How can a small helical protein hold on to a surface where aromatic rings lie among lysines and arginines? Rings favor burial, charged groups need water or a partner, and the strands that carry them may expose backbone groups that must be met with precise geometry. This was the problem posed by large ribosomal subunit protein bL33c from the fern Adiantum capillus-veneris.

The target sequence was: MANTKDARVTIALECTSCIQRKTSGKSAGLCRYTTRKNRRNTPARLELEKYCFHCHKHTLHKESKK

The starting design, an 85-residue minibinder, was: SERELLRGLKHFIQDQIDDLEMQGDPEADRLARQLREVLKANSAREMIRALRRVIERNRDADDAAAFLQNLRDVARYVDAILANQ

Predicted starting complex, target first:
Amino acid sequence: MANTKDARVTIALECTSCIQRKTSGKSAGLCRYTTRKNRRNTPARLELEKYCFHCHKHTLHKESKK
Amino acid sequence: SERELLRGLKHFIQDQIDDLEMQGDPEADRLARQLREVLKANSAREMIRALRRVIERNRDADDAAAFLQNLRDVARYVDAILANQ
């Protein structure tokens, strides 16, 4: 049914807490996940809770603009 | 601490497995199986060792290059923390 190989795209999910900390000049590195999504089923920017090594807990991660 | 790192690695790897299994792709399923073996490790050092083996085993998979780079970044980060212990 689905054409999965043409619809899959690589995206980066970046910890929103780390981005805010980096913007304020307190750099500890950026926690991010690189994953794949089906752009046909999920055209909107993805937001997921994922573990952040800098925050030591699950935080909101947002699909970055490319 | 190493115990906290192990918990974080388990969460990270489980999140990756969930993403892979949702794709419905045979190669993604194979990677998820390999990562389930990584979850069996009993220490952060052992888990990173196992994770690096998965990365090495799959380094020629064109579809997974970005995914593997993320795993390398996490392994590198955890290794740096362990070296500071």
């Amino acid at each position: 049914m689905a054409n999965t190989k043409d619809a899959r795209v690589t995206i980066a999910l970046e910890c929103t807490s780390c981005i805010q900390r980096k913007t304020s000049g307190k750099s500890a590195g950026l926690c991010r996940y690189t994953t794949r999504k089906n752009r046909r089923n999920t055209p909107a920017r993805l937001e997921l809770e994922k573990y952040c090594f800098h925050c030591h807990k699950h935080t909101l991660h947002k699909e970055s603009k490319k | 601490s190493e115990r906290e790192l192990l918990r974080g690695l388990k969460h990270f790897i489980q999140d990756q497995i969930d993403d892979l299994e949702m794709q419905g792709d045979p190669e993604a399923d194979r990677l998820a199986r390999q990562l389930r073996e990584v979850l069996k490790a009993n220490s952060a050092r052992e888990m990173i060792r196992a994770l690096r083996r998965v990365i090495e085993r799959n380094r020629d998979a064109d579809d997974a290059a970005a995914f593997l780079q993320n795993l390398r970044d996490v392994a590198r980060y955890v290794d740096a923390i362990l070296a500071n212990q």

All structures and effects on binding described here were computed by a predictive model, and none was measured.

The starting binder faced the target with helices 1 and 4. Each mutant was made from, and compared with, the best design so far, called the parent sequence.

The first mutant combined Ala66Pro, Phe67Trp and Tyr77Phe in helix 4. Ala66 had grazed target Thr10 and Thr34, and Phe67 had just reached the same Thr34. Tyr77 had rested against target Phe53 and His54, hydrogen-bonding to the latter. With these swaps in place, predicted binding was far stronger, and the mutant became the parent sequence. Pro66 lay against target Thr10, Thr34, Thr35 and Arg36, and Trp67 covered the last two. Phe77 gave up the hydrogen bond and settled against target Leu30 and Phe53. Closer packing along the strand probably helped, although no single swap could be credited.

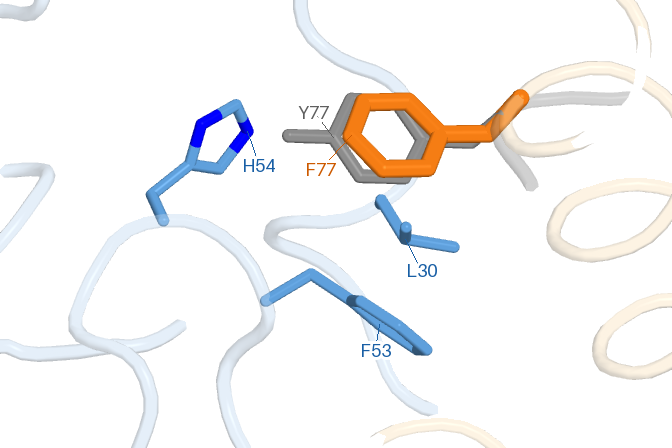
Tyr77Phe is shown with the old side chain in gray, the new one in orange, and target Leu30, Phe53 and His54 in blue. Each close-up shows one of several predicted models, with close polar atoms joined by dashes; only those that persist from model to model count as bonds in the text.

Next came His11Tyr and Phe12Ala in helix 1, with Val74Gly in helix 4. His11 had touched target Tyr51 and His58, Phe12 target Phe53, and Val74 target Leu30 and Phe53. This mutant was predicted to bind much like the parent sequence, which was retained. Tyr11 and Ala12 kept their predecessors' partners, while Gly74 hardly reached target Phe53. Binder Val78 now met that ring, perhaps offsetting the smaller side chains and some polar contacts lost elsewhere.

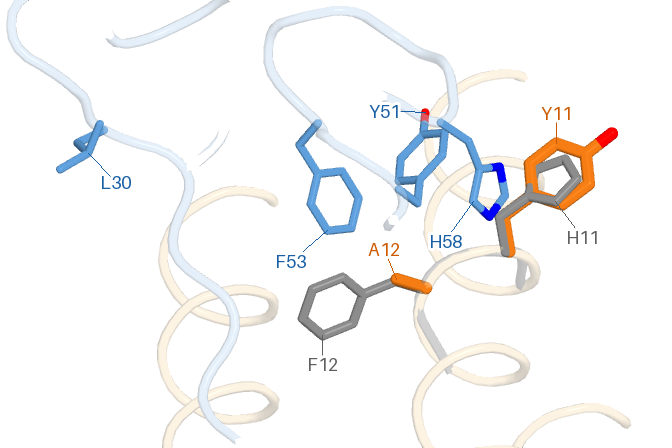
His11Tyr and Phe12Ala are shown with target Leu30, Tyr51, Phe53 and His58.

Asp62Glu lengthened a helix 4 residue that had made a backbone hydrogen bond with target Arg36. In the modelled complex, the swap was essentially neutral for affinity and was not kept. Glu62 found no lasting partner, and the salt bridge from binder Asp25 to target Arg8 disappeared, suggesting that neither lost link contributed much.

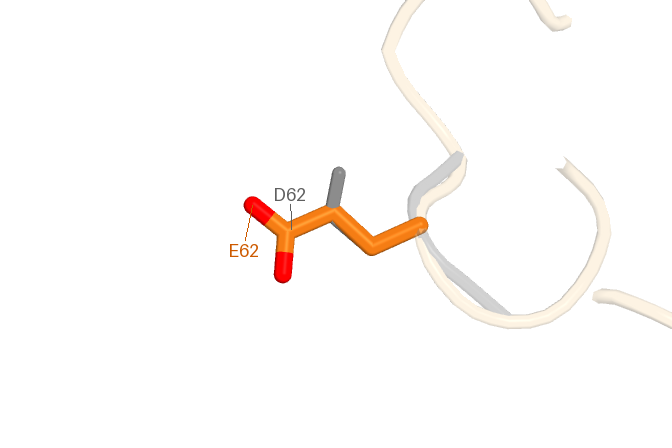
Asp62Glu is shown with no target residue near enough to be drawn.

Another helix 4 mutant carried Asp63Glu, Gln69Arg and Val74Gly. Asp63 had formed salt bridges with target Lys5 and Arg36, Gln69 had lacked a regular partner, and Val74 had touched target Leu30 and Phe53. The mutant was a slightly stronger predicted binder and became the parent sequence. Glu63 only brushed target Arg36, Arg69 sat near the like charge of target Arg32, and binder Val78 again took over contact with target Phe53. These mostly looser contacts did not explain the small gain.

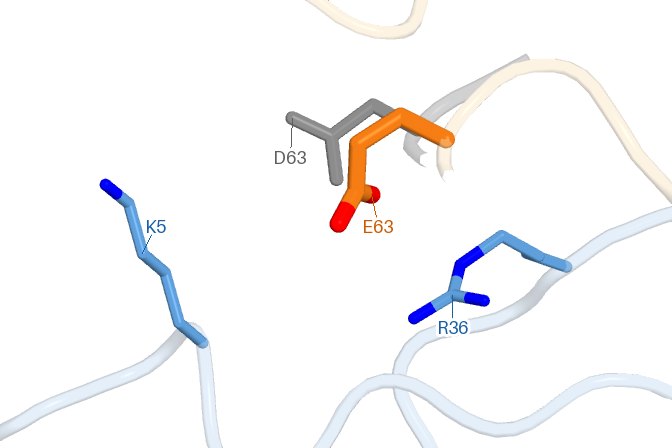
Asp63Glu is shown with target Lys5 and Arg36.

Leu9Tyr, His11Ser and Gln16Val were made together in helix 1. Leu9 had skimmed target Phe53, His11 had lain against target Tyr51 and His58, and Gln16 against target Tyr33. With these swaps in place, computed binding was weaker, and the parent sequence stood. Tyr9 and Val16 packed against target Phe53 and Tyr33, respectively, but Ser11 no longer reached target His58. Hydrogen bonds from binder Asp15 to target Tyr33 and from binder Asn70 to target Thr34 also went. The added packing apparently failed to repay these losses.

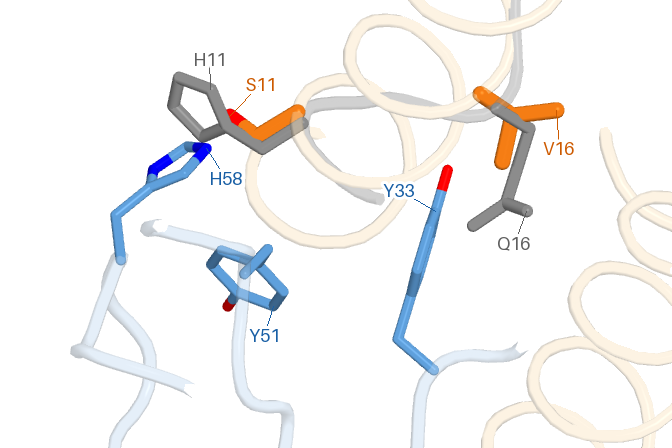
His11Ser and Gln16Val are shown with target Tyr33, Tyr51 and His58.

Gly8Tyr and Asp15Tyr in helix 1 were joined by Gly74Leu in helix 4. Both glycines had lightly touched target Phe53, and Gly8 also target Tyr51. Asp15 had rested on target Lys50 and hydrogen-bonded to target Tyr33, His58 and the backbone of Tyr51. The mutant was predicted to bind far more loosely and was discarded. No reliable binding arrangement emerged, so new contacts could not be assigned. The larger side chains may have crowded the interface, disrupted the hydrogen bonds at position 15, or both.

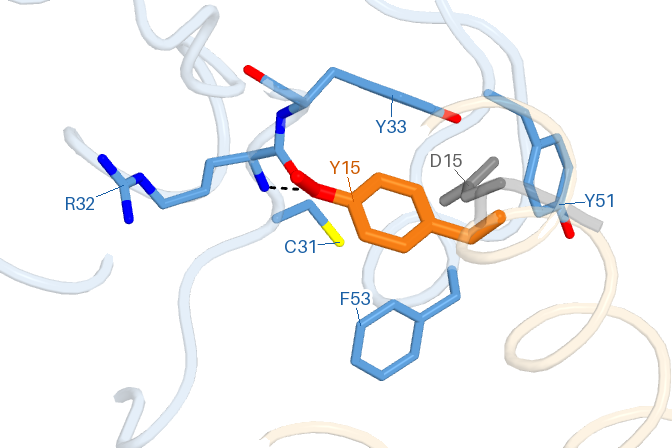
Asp15Tyr is shown with the old binder superimposed on the new pose, beside target Cys31, Arg32, Tyr33, Tyr51 and Phe53.

The next swaps were Lys10Arg and Phe12Ala in helix 1 and Asn70Asp in helix 4. Lys10 had made no consistent contact, and Phe12 had leaned on target Phe53. Asn70 had packed against target Tyr33 and Thr34, hydrogen-bonding to both the backbone and the side chain of that threonine. For the modelled complex, the combination sharply reduced affinity and was dropped. The binder could not be placed with confidence. Because Phe12Ala had been tolerated in an earlier combination, Asn70Asp was a plausible cause: an amide can donate a hydrogen bond to a backbone carbonyl, whereas a carboxylate cannot.

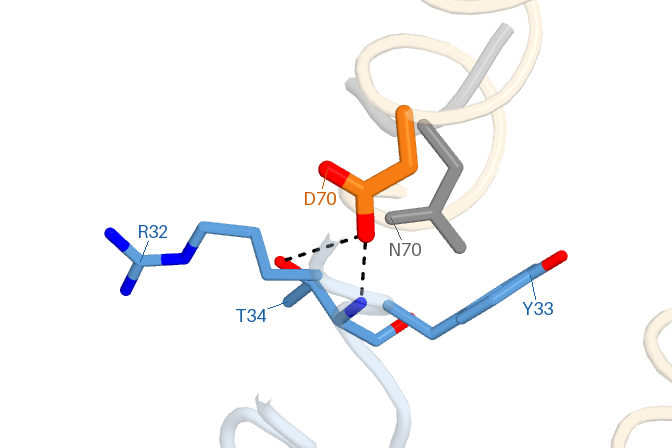
Asn70Asp is shown with target Arg32, Tyr33 and Thr34.

Gly8Gln, Phe12Ala and Gln16Glu altered successive turns of helix 1. Gly8 had grazed target Tyr51 and Phe53, Phe12 had contacted target Phe53, and Gln16 target Tyr33. This mutant was a far weaker predicted binder than the parent sequence and was set aside. Gln8 nevertheless hydrogen-bonded to target Tyr51, His56 and the backbone of Phe53, and Ala12 still met that phenylalanine. Meanwhile Glu16 scarcely reached target Tyr33, and binder Asp15 and Asp19 lost their hydrogen bonds to it. A side chain at position 8 may have shifted the helix, gaining local contacts at the expense of those farther along.

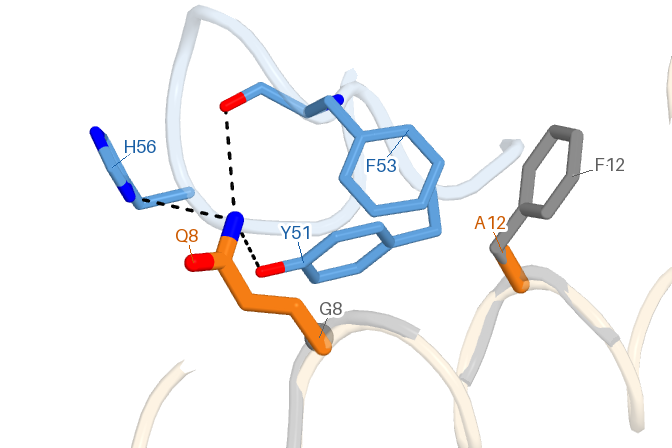
Gly8Gln and Phe12Ala are shown with target Tyr51, Phe53 and His56.

Asp15Ser, Asn70Thr and Phe77Met involved both helices. Asp15 had bonded to target Tyr33, Tyr51 and His58, and Asn70 to target Thr34, while Phe77 had covered target Phe53 and His54. With these swaps in place, predicted binding was about the same, and the parent sequence stayed. Ser15 and Thr70 preserved the hydrogen bonds to the target backbone at Tyr51 and Thr34, respectively, and Met77 still lay on target Phe53. The replacements seemed to supply the essential chemistry despite their different shapes.

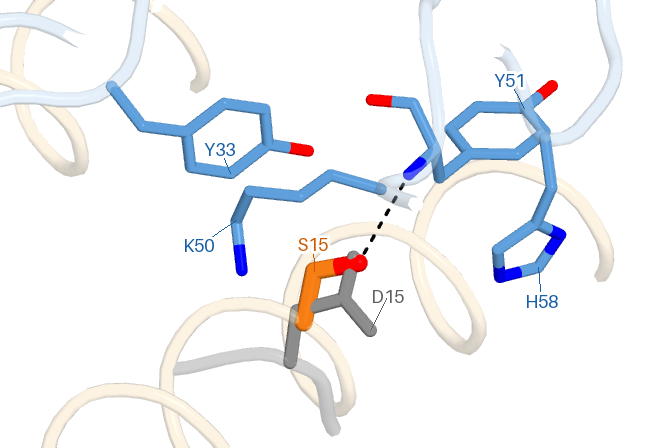
Asp15Ser is shown with target Tyr33, Lys50, Tyr51 and His58.

Gln16Glu was then tried alone, replacing the helix 1 amide that had rested on target Tyr33. This mutant was predicted to bind more tightly and became the parent sequence. Glu16 kept the packing and added a salt bridge to target Lys50. Binder Phe12 also gained contact with target Tyr33, although binder Asp15 and Asp19 lost their hydrogen bonds to it. Glutamate probably helped by offering a complementary charge in nearly the same shape. The earlier poor result with this swap therefore appeared to depend on its companions.

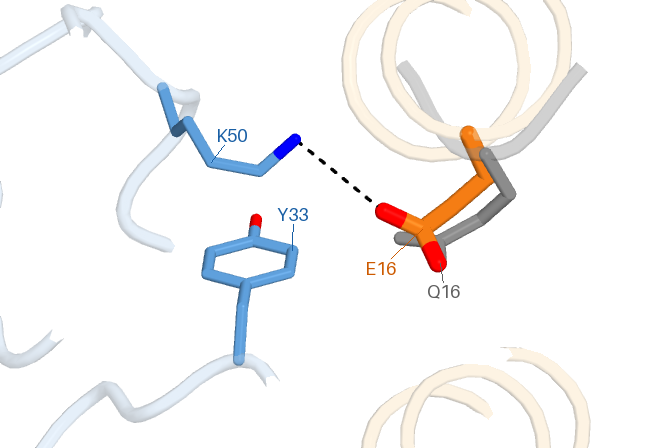
Gln16Glu is shown with target Tyr33 and Lys50.

His11Tyr and Phe12Met in helix 1 were combined with Pro66Ala in helix 4. His11 had touched target Tyr51 and His58, and Phe12 target Tyr33 and Phe53, while Pro66 had met target Thr34 through packing and a backbone hydrogen bond. In the complex, these swaps greatly lowered computed affinity, and none was carried forward. The binder's position was too uncertain to reveal new contacts. Given the earlier tolerance of Tyr11, loss of the proline, the phenyl ring or both was the likelier cause.

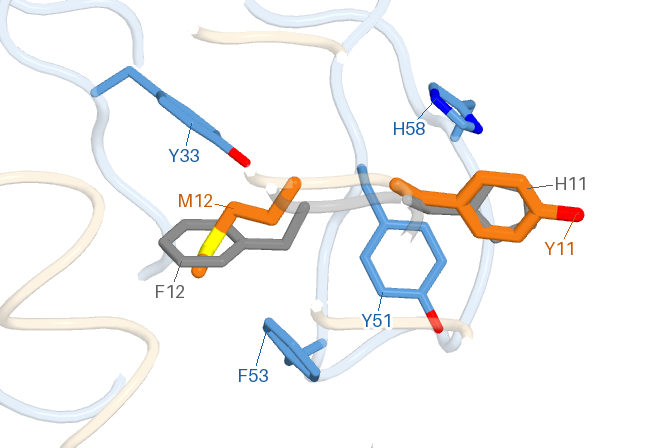
Phe12Met and His11Tyr are shown with target Tyr33, Tyr51, Phe53 and His58.

Gly8Ile, His11Thr and Asn70Trp followed. In helix 1, Gly8 had lain at the edge of target Tyr51 and Phe53, and His11 against target Tyr51 and His58. In helix 4, Asn70 had engaged target Tyr33 and Thr34. The mutant was expected to be a much weaker binder and was rejected. It gave no trustworthy complex. Tryptophan probably could not reproduce a small amide's bonding geometry, and bulk at position 8 or loss of the ring at position 11 may have added to the cost.

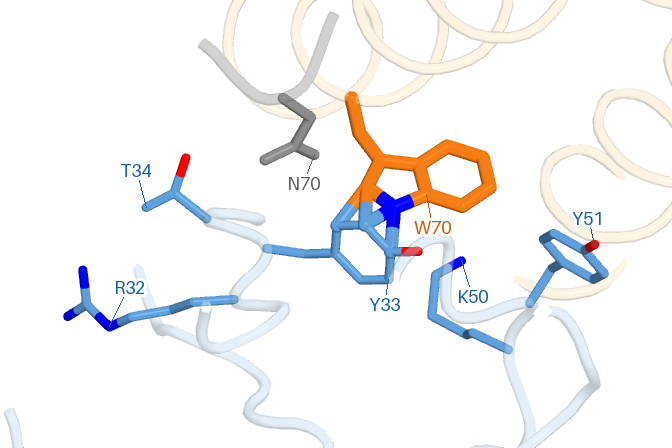
Asn70Trp is shown with target Arg32, Tyr33, Thr34, Lys50 and Tyr51.

His11Tyr by itself exchanged the helix 1 ring that had faced target Tyr51 and His58. With tyrosine in place, modelled binding was about equal to that of the parent sequence, which kept its histidine. Tyr11 met the same partners, suggesting that either flat ring could serve there.

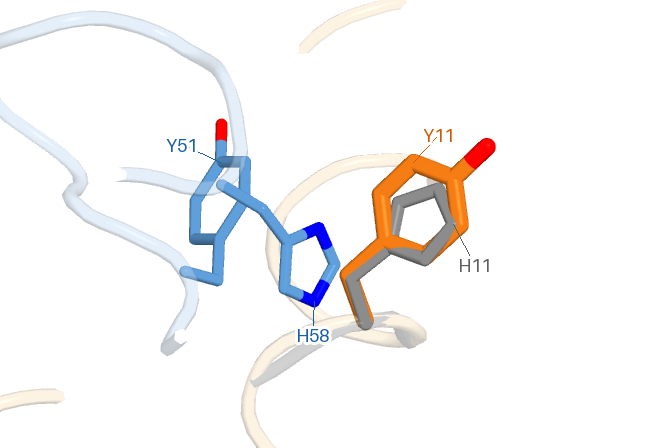
His11Tyr is shown with target Tyr51 and His58.

Asp62Glu was tried again in helix 4, where Asp62 now had no persistent target contact. The mutant was predicted to bind about as well as the parent sequence and was not adopted. Glu62 likewise found no partner. The salt bridge from binder Glu63 to target Arg36 was lost, apparently at little cost.

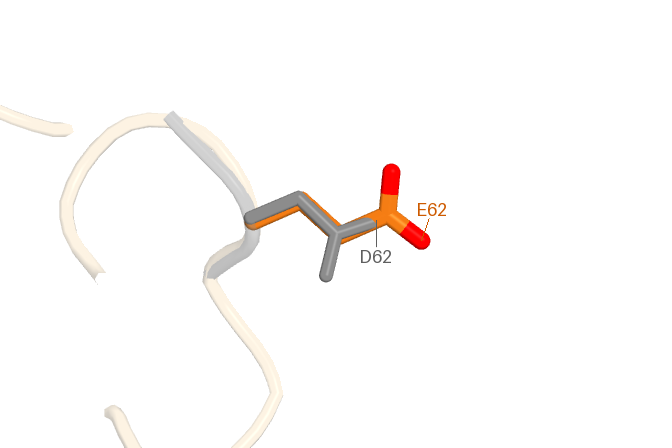
Asp62Glu is shown without target residues, none being close enough to draw.

The best design overall carried Gln16Glu, Asp63Glu, Ala66Pro, Phe67Trp, Gln69Arg, Val74Gly and Tyr77Phe. It had a confidently modelled interface and was predicted to bind far better than the starting design.

Its sequence was: SERELLRGLKHFIQDEIDDLEMQGDPEADRLARQLREVLKANSAREMIRALRRVIERNRDADEAAPWLRNLRDGARFVDAILANQ

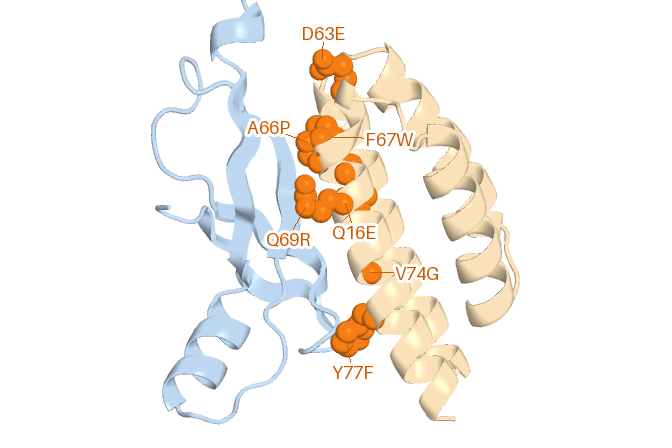
The final complex is shown with the target in pale blue, the binder in pale orange, and side chains that differ from the start as orange spheres.

For this target, the predictions favored nonpolar packing on the exposed rings combined with hydrogen bonds to the strand backbone. On helix 1, this meant histidine or tyrosine at position 11 against target Tyr51 and His58, and Phe12 against target Tyr33 and Phe53, although alanine there was once tolerated. Position 15 suited a small polar residue, aspartate or serine, bonded to the backbone of target Tyr51. Glutamate at position 16, paired with target Lys50, was the only gain traced to a single swap.

On helix 4, the favored design laid Pro66 and Trp67 along target Thr34 to Arg36, with asparagine or threonine at position 70 bonding to that strand's backbone. Phenylalanine or methionine at position 77 covered target Phe53, helped by binder Val78, while lengthening the acid at position 62 brought nothing. The predictions disfavored mutants that enlarged Gly8, put serine or threonine at position 11, removed Pro66, placed bulky residues at 15, 70 or 74, or introduced aspartate at 70. Each of those cautions came from combined swaps, so the blame for any one remained an inference.